The target is a bacterial copper-binding protein that folds as a four-helix bundle.

Target sequence: MIQTKFQSCIEACLDCVAICNQCAIACLNEKEVAHLKKCIQLNLECVAICQAAANILSLDGKFSKDICKLCMEICNACAEECEKHVAMGMEHCRECAEACRKCAQACEEMMAA

The site lies along its helices, where nonpolar side chains sit among polar ones. The binder is a helical minibinder of 75 residues.

Starting binder sequence: QSAFEQLVDIVRGNLEKTFRLAEELGDRDAQASVRRLARRFERVADVDTPANRRALNTIRQAAQRVLARLLRQLP

Predicted starting complex, target first:
């Protein structure tokens, strides 16, 4: 049970790393990159924090709850920013926001455990 | 497509898009930095070894640091 929850959170973090890397690249391919500056910056923050969280959780580290709190906060901020661009038809932003929300929820559950 | 090939594609994308932004912004130092990373990328992107996978991730991280600096130059 506890092992399954850790693994679920680790997987969500690693999925978020992959999707945020892809989203950053896709955002750089858009016509008006300046409008996506904050989105790309938060994508890169998500890559960094989600990788760190996955690593610390894999070690069952002392700071697992602390890193999950920060990861949740950054992922929610990234999702919120990405969601602003979904209405403009940027499907990669929708996919990224969904992965970030899923990761944030998994991190929240780890904090409560 | 293998996990190694996916990693190669991600790193190539980071290098290409970062270089393009550096060109658009006229940042010659960033262009030079990405060219150096691209030369290293070419040496490690063909053969799947643990050392090459580590080098690819190091190159991606360095490209993303250049990208972060370029993003600060956008309005």
């Amino acid at each position: 049970m506890i092992q399954t929850k850790f693994q679920s959170c680790i997987e969500a973090c690693l999925d978020c790393v992959a999707i945020c890397n892809q989203c950053a690249i896709a955002c750089l391919n858009e016509k008006e990159v300046a409008h996506l500056k904050k989105c790309i910056q938060l994508n890169l923050e998500c890559v960094a924090i989600c990788q760190a969280a996955a690593n610390i959780l894999s070690l069952d580290g002392k700071f697992s709850k602390d890193i999950c709190k920060l990861c949740m906060e950054i992922c929610n901020a990234c999702a919120e920013e990405c969601e602003k661009h979904v209405a403009m038809g940027m499907e990669h932003c929708r996919e990224c926001a969904e992965a970030c929300r899923k990761c944030a929820q998994a991190c929240e559950e780890m904090m409560a455990a | 497509q293998s996990a190694f090939e996916q990693l190669v594609d991600i790193v190539r994308g980071n290098l290409e898009k970062t270089f393009r932004l550096a060109e658009e912004l006229g940042d010659r130092d960033a262009q030079a930095s990405v060219r150096r990373l691209a030369r290293r990328f070419e040496r490690v992107a063909d053969v799947d070894t643990p050392a090459n996978r580590r080098a690819l991730n190091t190159i991606r991280q360095a490209a993303q640091r250049v990208l972060a600096r370029l993003l600060r130059q956008l309005p």

All structures and binding effects described here are computed, not measured. Each trial edits the baseline, meaning the best binder so far, and is compared with it.

## Trial 1: Position 75

The edit is proline 75 to alanine. This proline ends the binder's tail and rests against target Ala34. As a result of the edit, much predicted affinity is lost. Ala75 only grazes target Lys37, which suggests that the proline ring supplies useful contact or stiffens the tail.

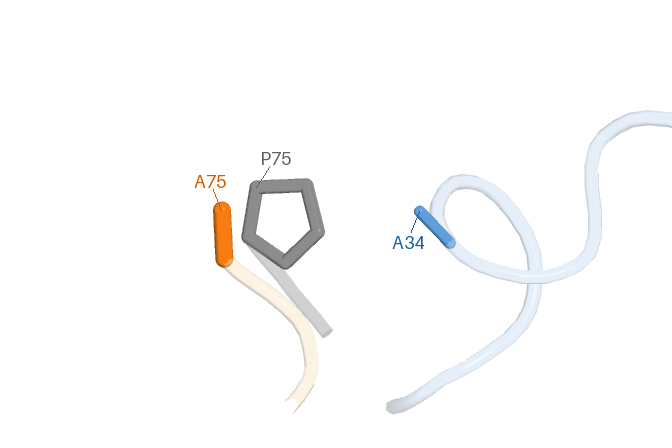
Proline 75 to alanine near target Ala34, with the old side chain gray, the new one orange and the target's residues blue. Only one of the repeated predictions is pictured each time, with dashes for its possible hydrogen bonds; the discussion ignores those that don't recur across predictions.

## Trial 2: Positions 14, 67 and 74

The edits are asparagine 14 to glutamine, leucine 67 to methionine and leucine 74 to glutamine. On the target, the asparagine touches Ile25, the first leucine Leu28 and Leu44, and the second Val33 and Lys37. The short version: likely much worse binding. No reliable placement emerges. Losing nonpolar packing is a plausible cause, but no edit can be singled out.

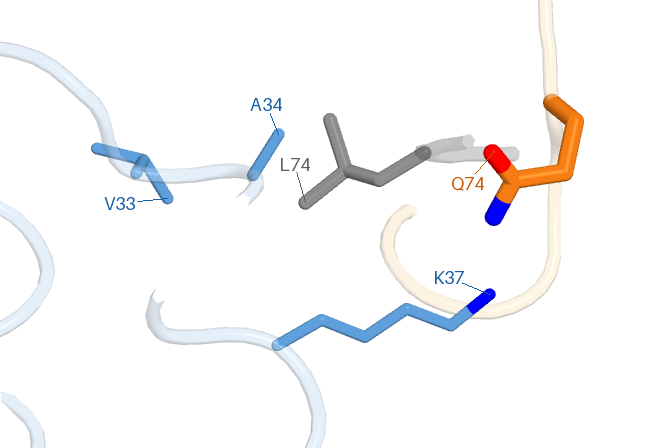
Leucine 74 to glutamine, overlaid on the baseline's pose, near target Val33, Ala34 and Lys37.

## Trial 3: Position 72

The edit is arginine 72 to leucine, in helix 3, where the arginine only brushes target Lys37. For this variant, predicted binding strength persists, and the baseline stays. Leu72 hardly reaches target Lys37 and Gln41, so the position seems peripheral.

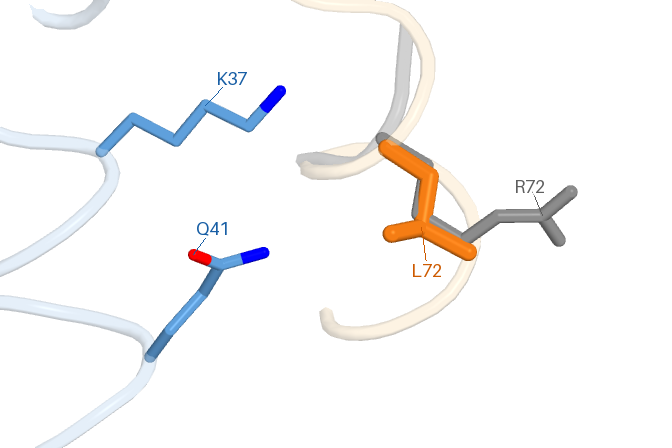
Arginine 72 to leucine near target Lys37 and Gln41.

## Trial 4: Position 64

The edit is glutamine 64 to phenylalanine. From helix 3, the glutamine hydrogen-bonds to target Asn21 and lies against target Leu44. With this edit, predicted affinity drops sharply. The ring still meets Leu44 but cannot form the hydrogen bond, and binder Asn14 loses contact with target Ile25. Asn21 probably needs a polar partner here.

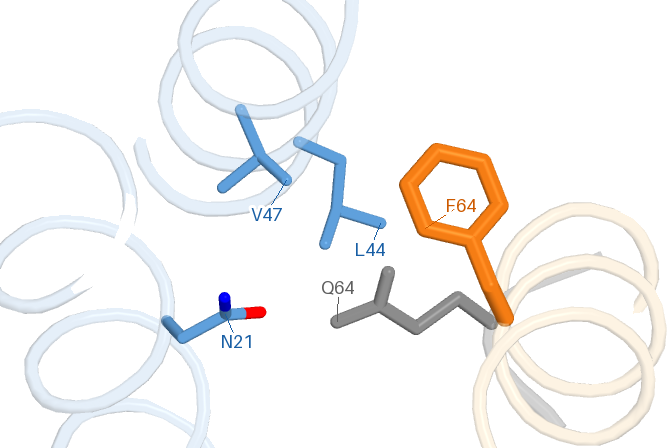
Glutamine 64 to phenylalanine near target Asn21, Leu44 and Val47.

## Trial 5: Position 71

The edit is leucine 71 to tyrosine. This helix 3 leucine sits against target Ile40 and Gln41, while its backbone hydrogen-bonds to target Lys37. In short, binding is likely far worse. The variant cannot be placed with confidence; perhaps the ring is too bulky for the space leucine fills.

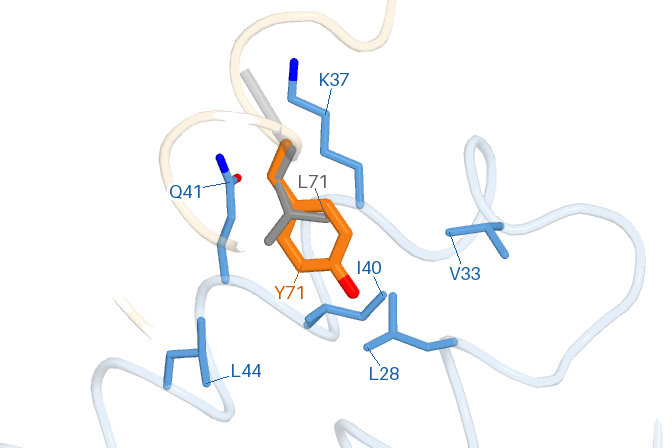
Leucine 71 to tyrosine, overlaid on the baseline's pose, near target Lys37, Ile40 and Gln41.

## Trial 6: Position 71

The edit is leucine 71 to threonine, at the same contact with target Ile40 and Gln41. For the threonine variant, predicted binding strength shrinks greatly. Again the bound arrangement is uncertain. Threonine is shorter, more polar and less suited to a helix. Taken with tyrosine, it suggests that both size and nonpolar character matter here.

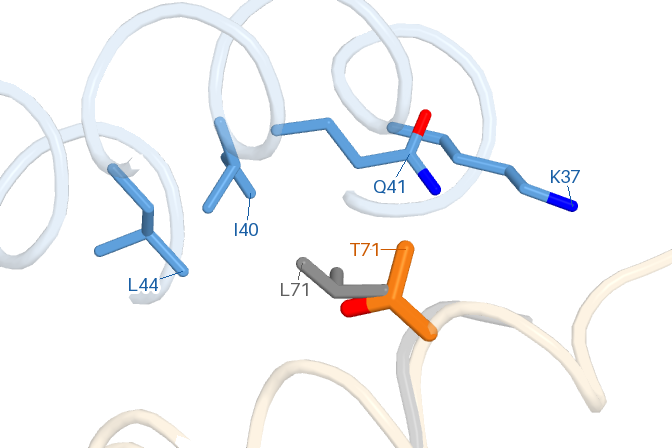
Leucine 71 to threonine, overlaid on the baseline's pose, near target Lys37, Ile40 and Gln41.

## Trial 7: Position 67

The edit is leucine 67 to tryptophan, in helix 3, where the leucine bridges target Leu28 and Leu44. As a result, a great deal of computed affinity is lost. There is no dependable model of the complex. Tryptophan is hydrophobic too, but its double ring may not fit between the helices.

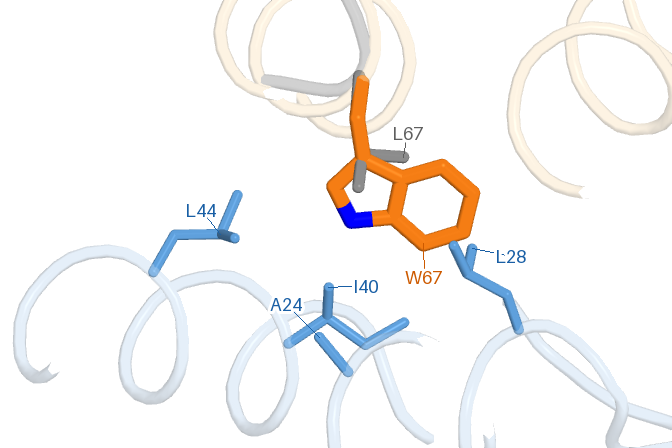
Leucine 67 to tryptophan, overlaid on the baseline's pose, near target Leu28, Ile40 and Leu44.

## Trial 8: Position 17

The edit is lysine 17 to glycine. From helix 1, the lysine lies across target Ile25, Leu28 and Asn29 and hydrogen-bonds to Asn29. The short version: likely much better binding, and Gly17 enters the baseline.

Glycine scarcely meets target Leu28, but binder Arg20 now hydrogen-bonds to Asn29. Removing the long lysine may relieve crowding and admit a better-placed partner. A residue with many contacts is not necessarily a helpful one.

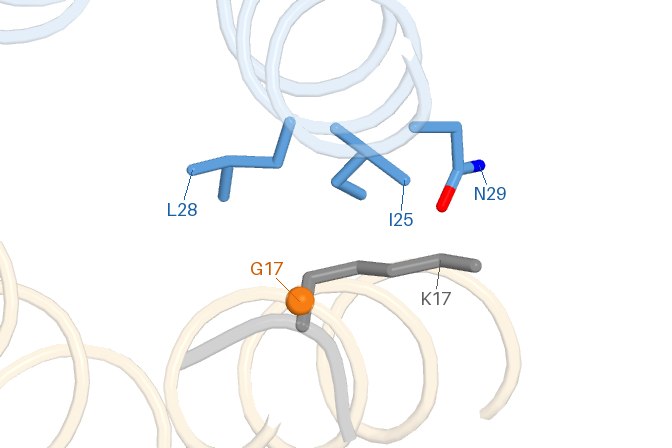
Lysine 17 to glycine near target Ile25, Leu28 and Asn29.

## Trial 9: Positions 14, 41 and 64

The edits are asparagine 14 to leucine, phenylalanine 41 to arginine and glutamine 64 to histidine. Asn14 touches target Ile25, Phe41 in helix 2 has no lasting target contact, and Gln64 engages target Asn21 and Leu44. For this variant, predicted binding strength grows, and all three edits join the baseline.

Leu14 gives target Ile25 a nonpolar neighbor, and binder Ile10 now packs there too. His64 keeps the Asn21 hydrogen bond and the Leu44 contact while reaching target Val47; unlike phenylalanine, its ring has nitrogens that can hydrogen-bond. Arg41 stays out of the interface. Improved packing may explain the gain, but the credit belongs to the set.

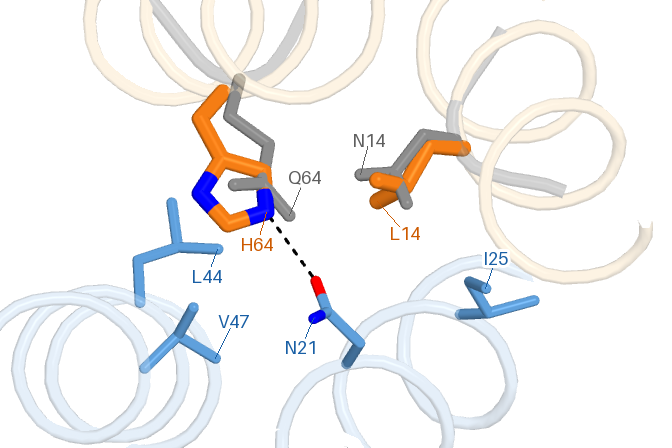
Glutamine 64 to histidine and asparagine 14 to leucine near target Asn21, Ile25, Leu44 and Val47.

## Trial 10: Positions 6, 17 and 71

The edits are glutamine 6 to arginine, glycine 17 to lysine and leucine 71 to methionine. In helix 1, Gln6 skims target Ala18 and Gln22, and Gly17 skims target Leu28; Leu71 presses on target Ile40 and Gln41. As a result of these edits, predicted affinity is lost.

Arg6 packs against Ala18, and Met71 retains leucine's partners. Lys17 reclaims target Asn29 while binder Arg20 loses its bond there, a reversal that may contribute to the decline.

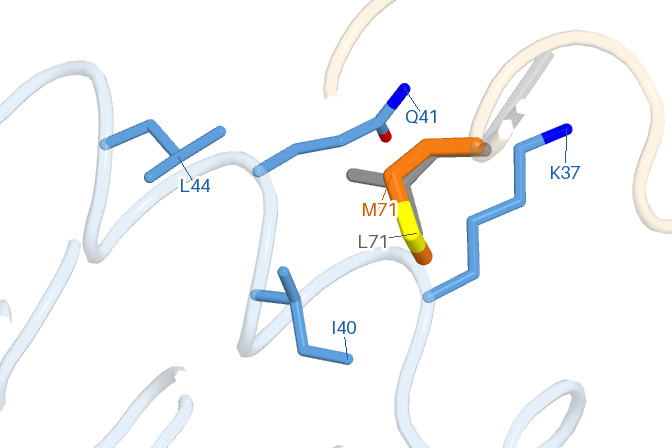
Leucine 71 to methionine near target Lys37, Ile40 and Gln41.

## Trial 11: Position 72

The edit is arginine 72 to glutamate, reversing a charge at the fringe of target Lys37. In brief, there is likely no change in binding, and Arg72 stays. Glu72 only grazes target Lys37 and Gln41. The opposite charges apparently form no useful pair.

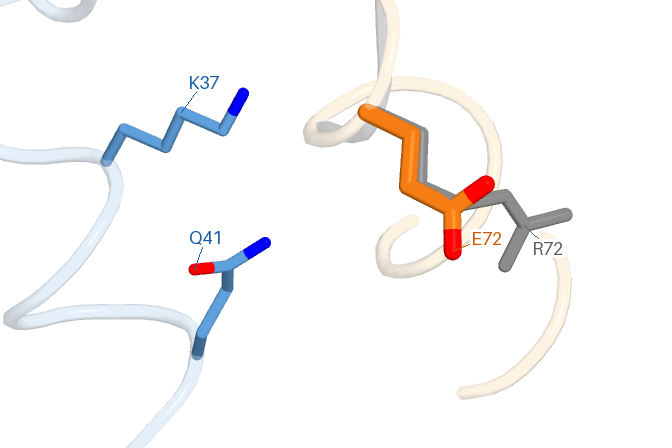
Arginine 72 to glutamate near target Lys37 and Gln41.

## Trial 12: Position 68

The edit is alanine 68 to phenylalanine, in helix 3, where the alanine hardly reaches target Leu44. For this variant, modelled binding strength holds about level, and Ala68 stays. The ring packs against target Gln41 and Leu44, and binder Arg20 adds a hydrogen bond to the backbone of target Leu28. The contacts do not explain why no gain follows.

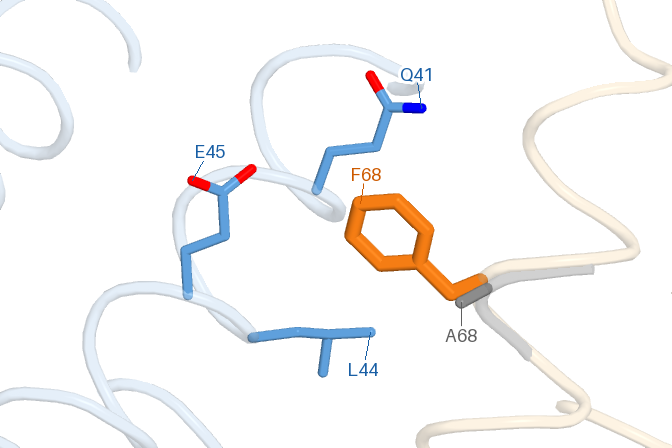
Alanine 68 to phenylalanine near target Gln41, Leu44 and Glu45.

## Trial 13: Positions 13, 60 and 75

The edits are glycine 13 to valine, arginine 60 to glutamine and proline 75 to phenylalanine. Gly13 brushes target Ile25, Arg60 brushes target Asn21 and Val47, and Pro75 rests on target Ala34. Together the edits cost much predicted affinity.

Val13 packs against Ile25, Gln60 hydrogen-bonds to Asn21 and Phe75 meets Ala34. However, binder Leu74 loses target Val33 and Ala34, so a disturbed tail may outweigh the additions.

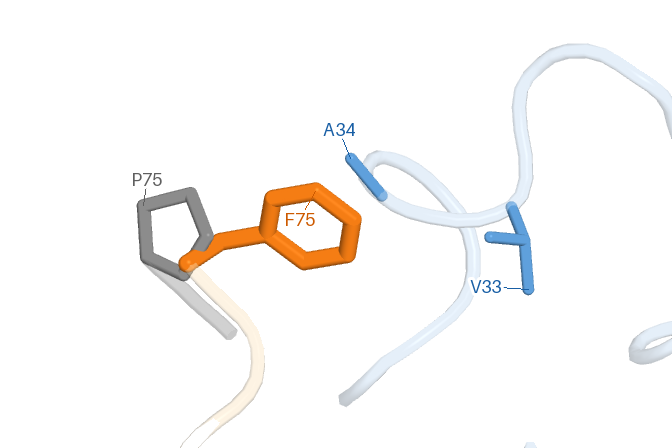
Proline 75 to phenylalanine near target Val33 and Ala34.

## Trial 14: Positions 6, 10 and 17

The edits are glutamine 6 to threonine, isoleucine 10 to phenylalanine and glycine 17 to lysine. Ile10 nestles against target Asn21, Gln22 and Ile25, while the other two make only glancing contact. The short version: likely far worse binding.

Thr6 remains marginal, Phe10 keeps isoleucine's partners and Lys17 again bonds to target Asn29. Added bulk along helix 1 could be responsible, but the contacts show no clear cause.

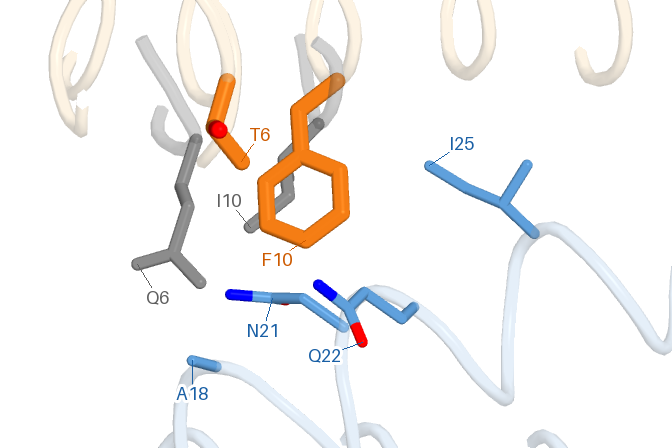
Isoleucine 10 to phenylalanine and glutamine 6 to threonine near target Ala18, Asn21, Gln22 and Ile25.

## Trial 15: Positions 10, 64 and 71

The edits are isoleucine 10 to asparagine, histidine 64 to leucine and leucine 71 to glutamine. On the target, the isoleucine covers Asn21, Gln22 and Ile25, the histidine Asn21, Leu44 and Val47, and the leucine Ile40 and Gln41. For this variant, expected binding strength shrinks steeply.

Asn10 retains only Asn21, and Leu64 only Leu44. Gln71 hydrogen-bonds to the backbone of target Lys37 but gives up leucine's packing. Exchanging polar and nonpolar character probably mismatches several parts of the site at once.

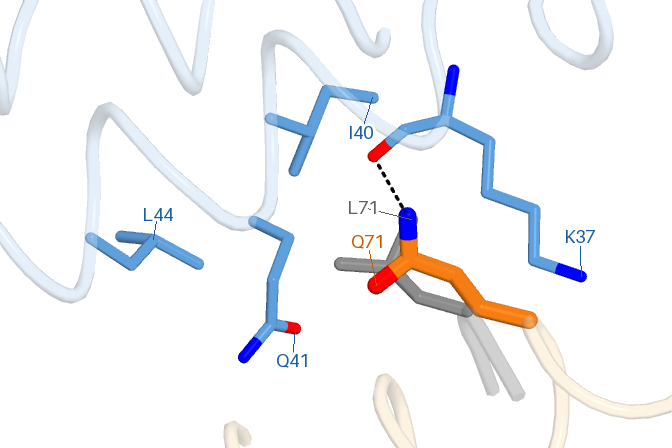
Leucine 71 to glutamine near target Lys37, Ile40 and Gln41.

## Trial 16: Positions 21, 72 and 75

The edits are leucine 21 to aspartate, arginine 72 to alanine and proline 75 to isoleucine. Binder Leu21 lightly touches target Leu28 and Val33, Arg72 skims target Lys37, and Pro75 sits on target Ala34. As a result of the edits, much predicted affinity is lost. No trustworthy placement is found. A charge beside nonpolar residues, the missing proline, or both could be the cause.

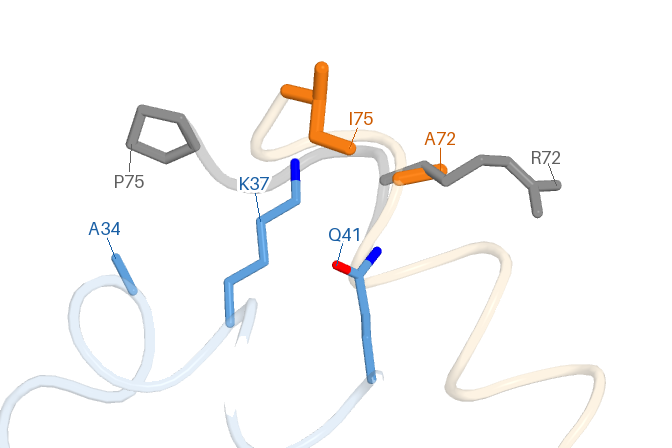
Proline 75 to isoleucine and arginine 72 to alanine, overlaid on the baseline's pose, near target Ala34, Lys37 and Gln41.

## Trial 17: Positions 6, 18 and 71

The edits are glutamine 6 to leucine, threonine 18 to leucine and leucine 71 to tryptophan. Gln6 grazes target Ala18 and Gln22, binder Thr18 grazes target Leu28, and Leu71 lies on target Ile40 and Gln41. In short, binding is likely much worse.

Leu6 meets Gln22 and Leu18 stays marginal. Trp71 keeps leucine's partners and gains contact with target Lys37, but binder Leu74 loses target Val33. The large ring may displace the tail, though its effect is not isolated.

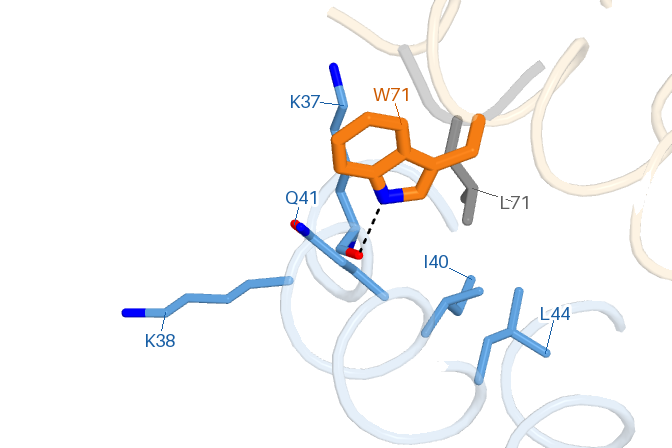
Leucine 71 to tryptophan near target Lys37, Ile40 and Gln41.

## Trial 18: Positions 6, 71 and 74

The edits are glutamine 6 to histidine, leucine 71 to tyrosine and leucine 74 to tryptophan. Gln6 is peripheral, Leu71 meets target Ile40 and Gln41, and Leu74 covers target Val33, Ala34 and Lys37. For this variant, computed binding strength shrinks greatly.

His6 reaches target Gln22 and Tyr71 keeps leucine's partners, but Trp74 misses Ala34. Binder His64 loses its bond to target Asn21, and binder Leu67 leaves target Leu44, suggesting that the rings shift helix 3.

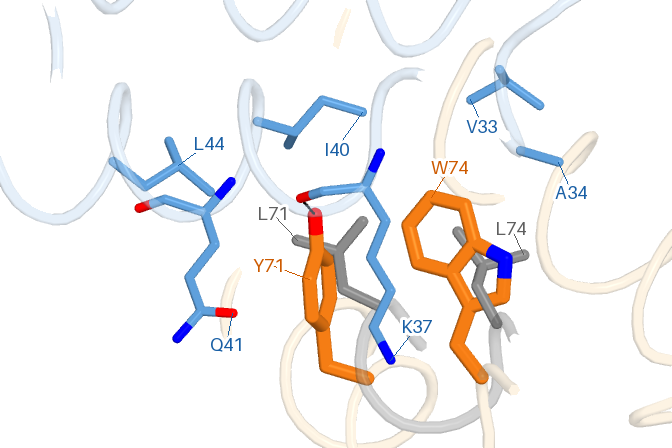
Leucine 71 to tyrosine and leucine 74 to tryptophan near target Val33, Ala34, Lys37, Ile40 and Gln41.

## Trial 19: Position 67

The edit is leucine 67 to valine, shortening the side chain between target Leu28 and Leu44. As a result, predicted affinity is neither gained nor lost, and Leu67 stays. Val67 keeps only Leu44, while binder Leu21 gains contact with target Val33. This position seems to tolerate a smaller nonpolar residue better than a much larger one.

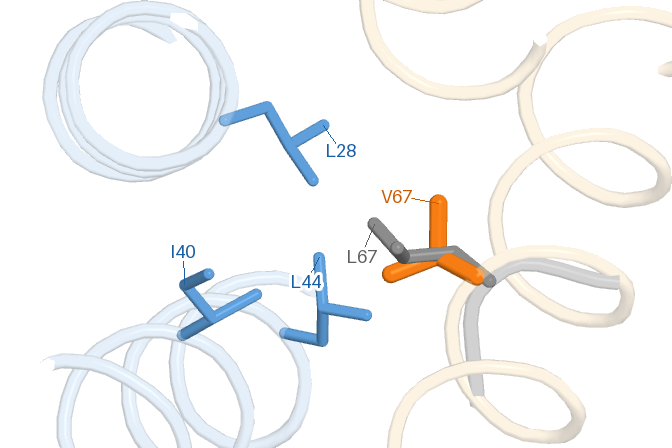
Leucine 67 to valine near target Leu28, Ile40 and Leu44.

## What the target wants

The best design comes from trial 9 and is predicted to bind far better than the start. It carries lysine 17 to glycine, asparagine 14 to leucine, phenylalanine 41 to arginine and glutamine 64 to histidine.

Final binder sequence: QSAFEQLVDIVRGLLEGTFRLAEELGDRDAQASVRRLARRRERVADVDTPANRRALNTIRQAAHRVLARLLRQLP

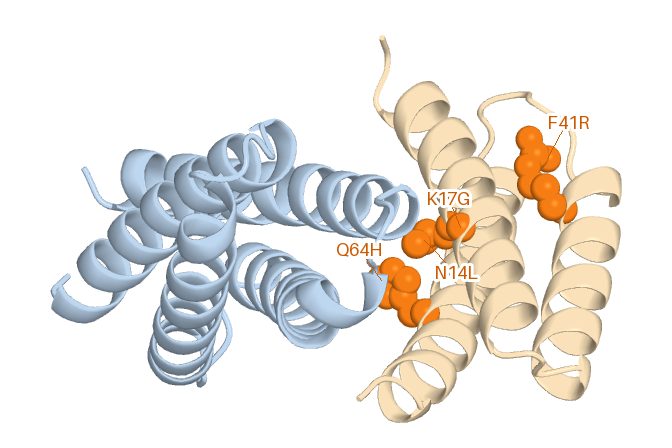
The final complex, with the target pale blue, the binder pale orange and side chains that differ from the start as orange spheres.

On binder helix 1, the predictions favor nonpolar Ile10 and Leu14 around target Ile25, although neither is tested alone. They prefer glycine to lysine at position 17, with binder Arg20 supplying the hydrogen bond to target Asn29.

On helix 3, they favor a side chain at position 64 that can hydrogen-bond to target Asn21 while packing against target Leu44, as histidine does. Position 67 suits leucine or valine, and position 71 suits leucine against target Ile40 and Gln41. In the tail, they favor keeping Leu74 and Pro75 over target Val33, Ala34 and Lys37. Binder positions 68 and 72 accept the single edits tried without predicted benefit.

The predictions argue against large aromatic rings at binder positions 67 and 71, polar replacements for Leu71, a purely nonpolar residue at 64, and removal of the terminal proline. They favor matching size and polarity over simply adding contacts.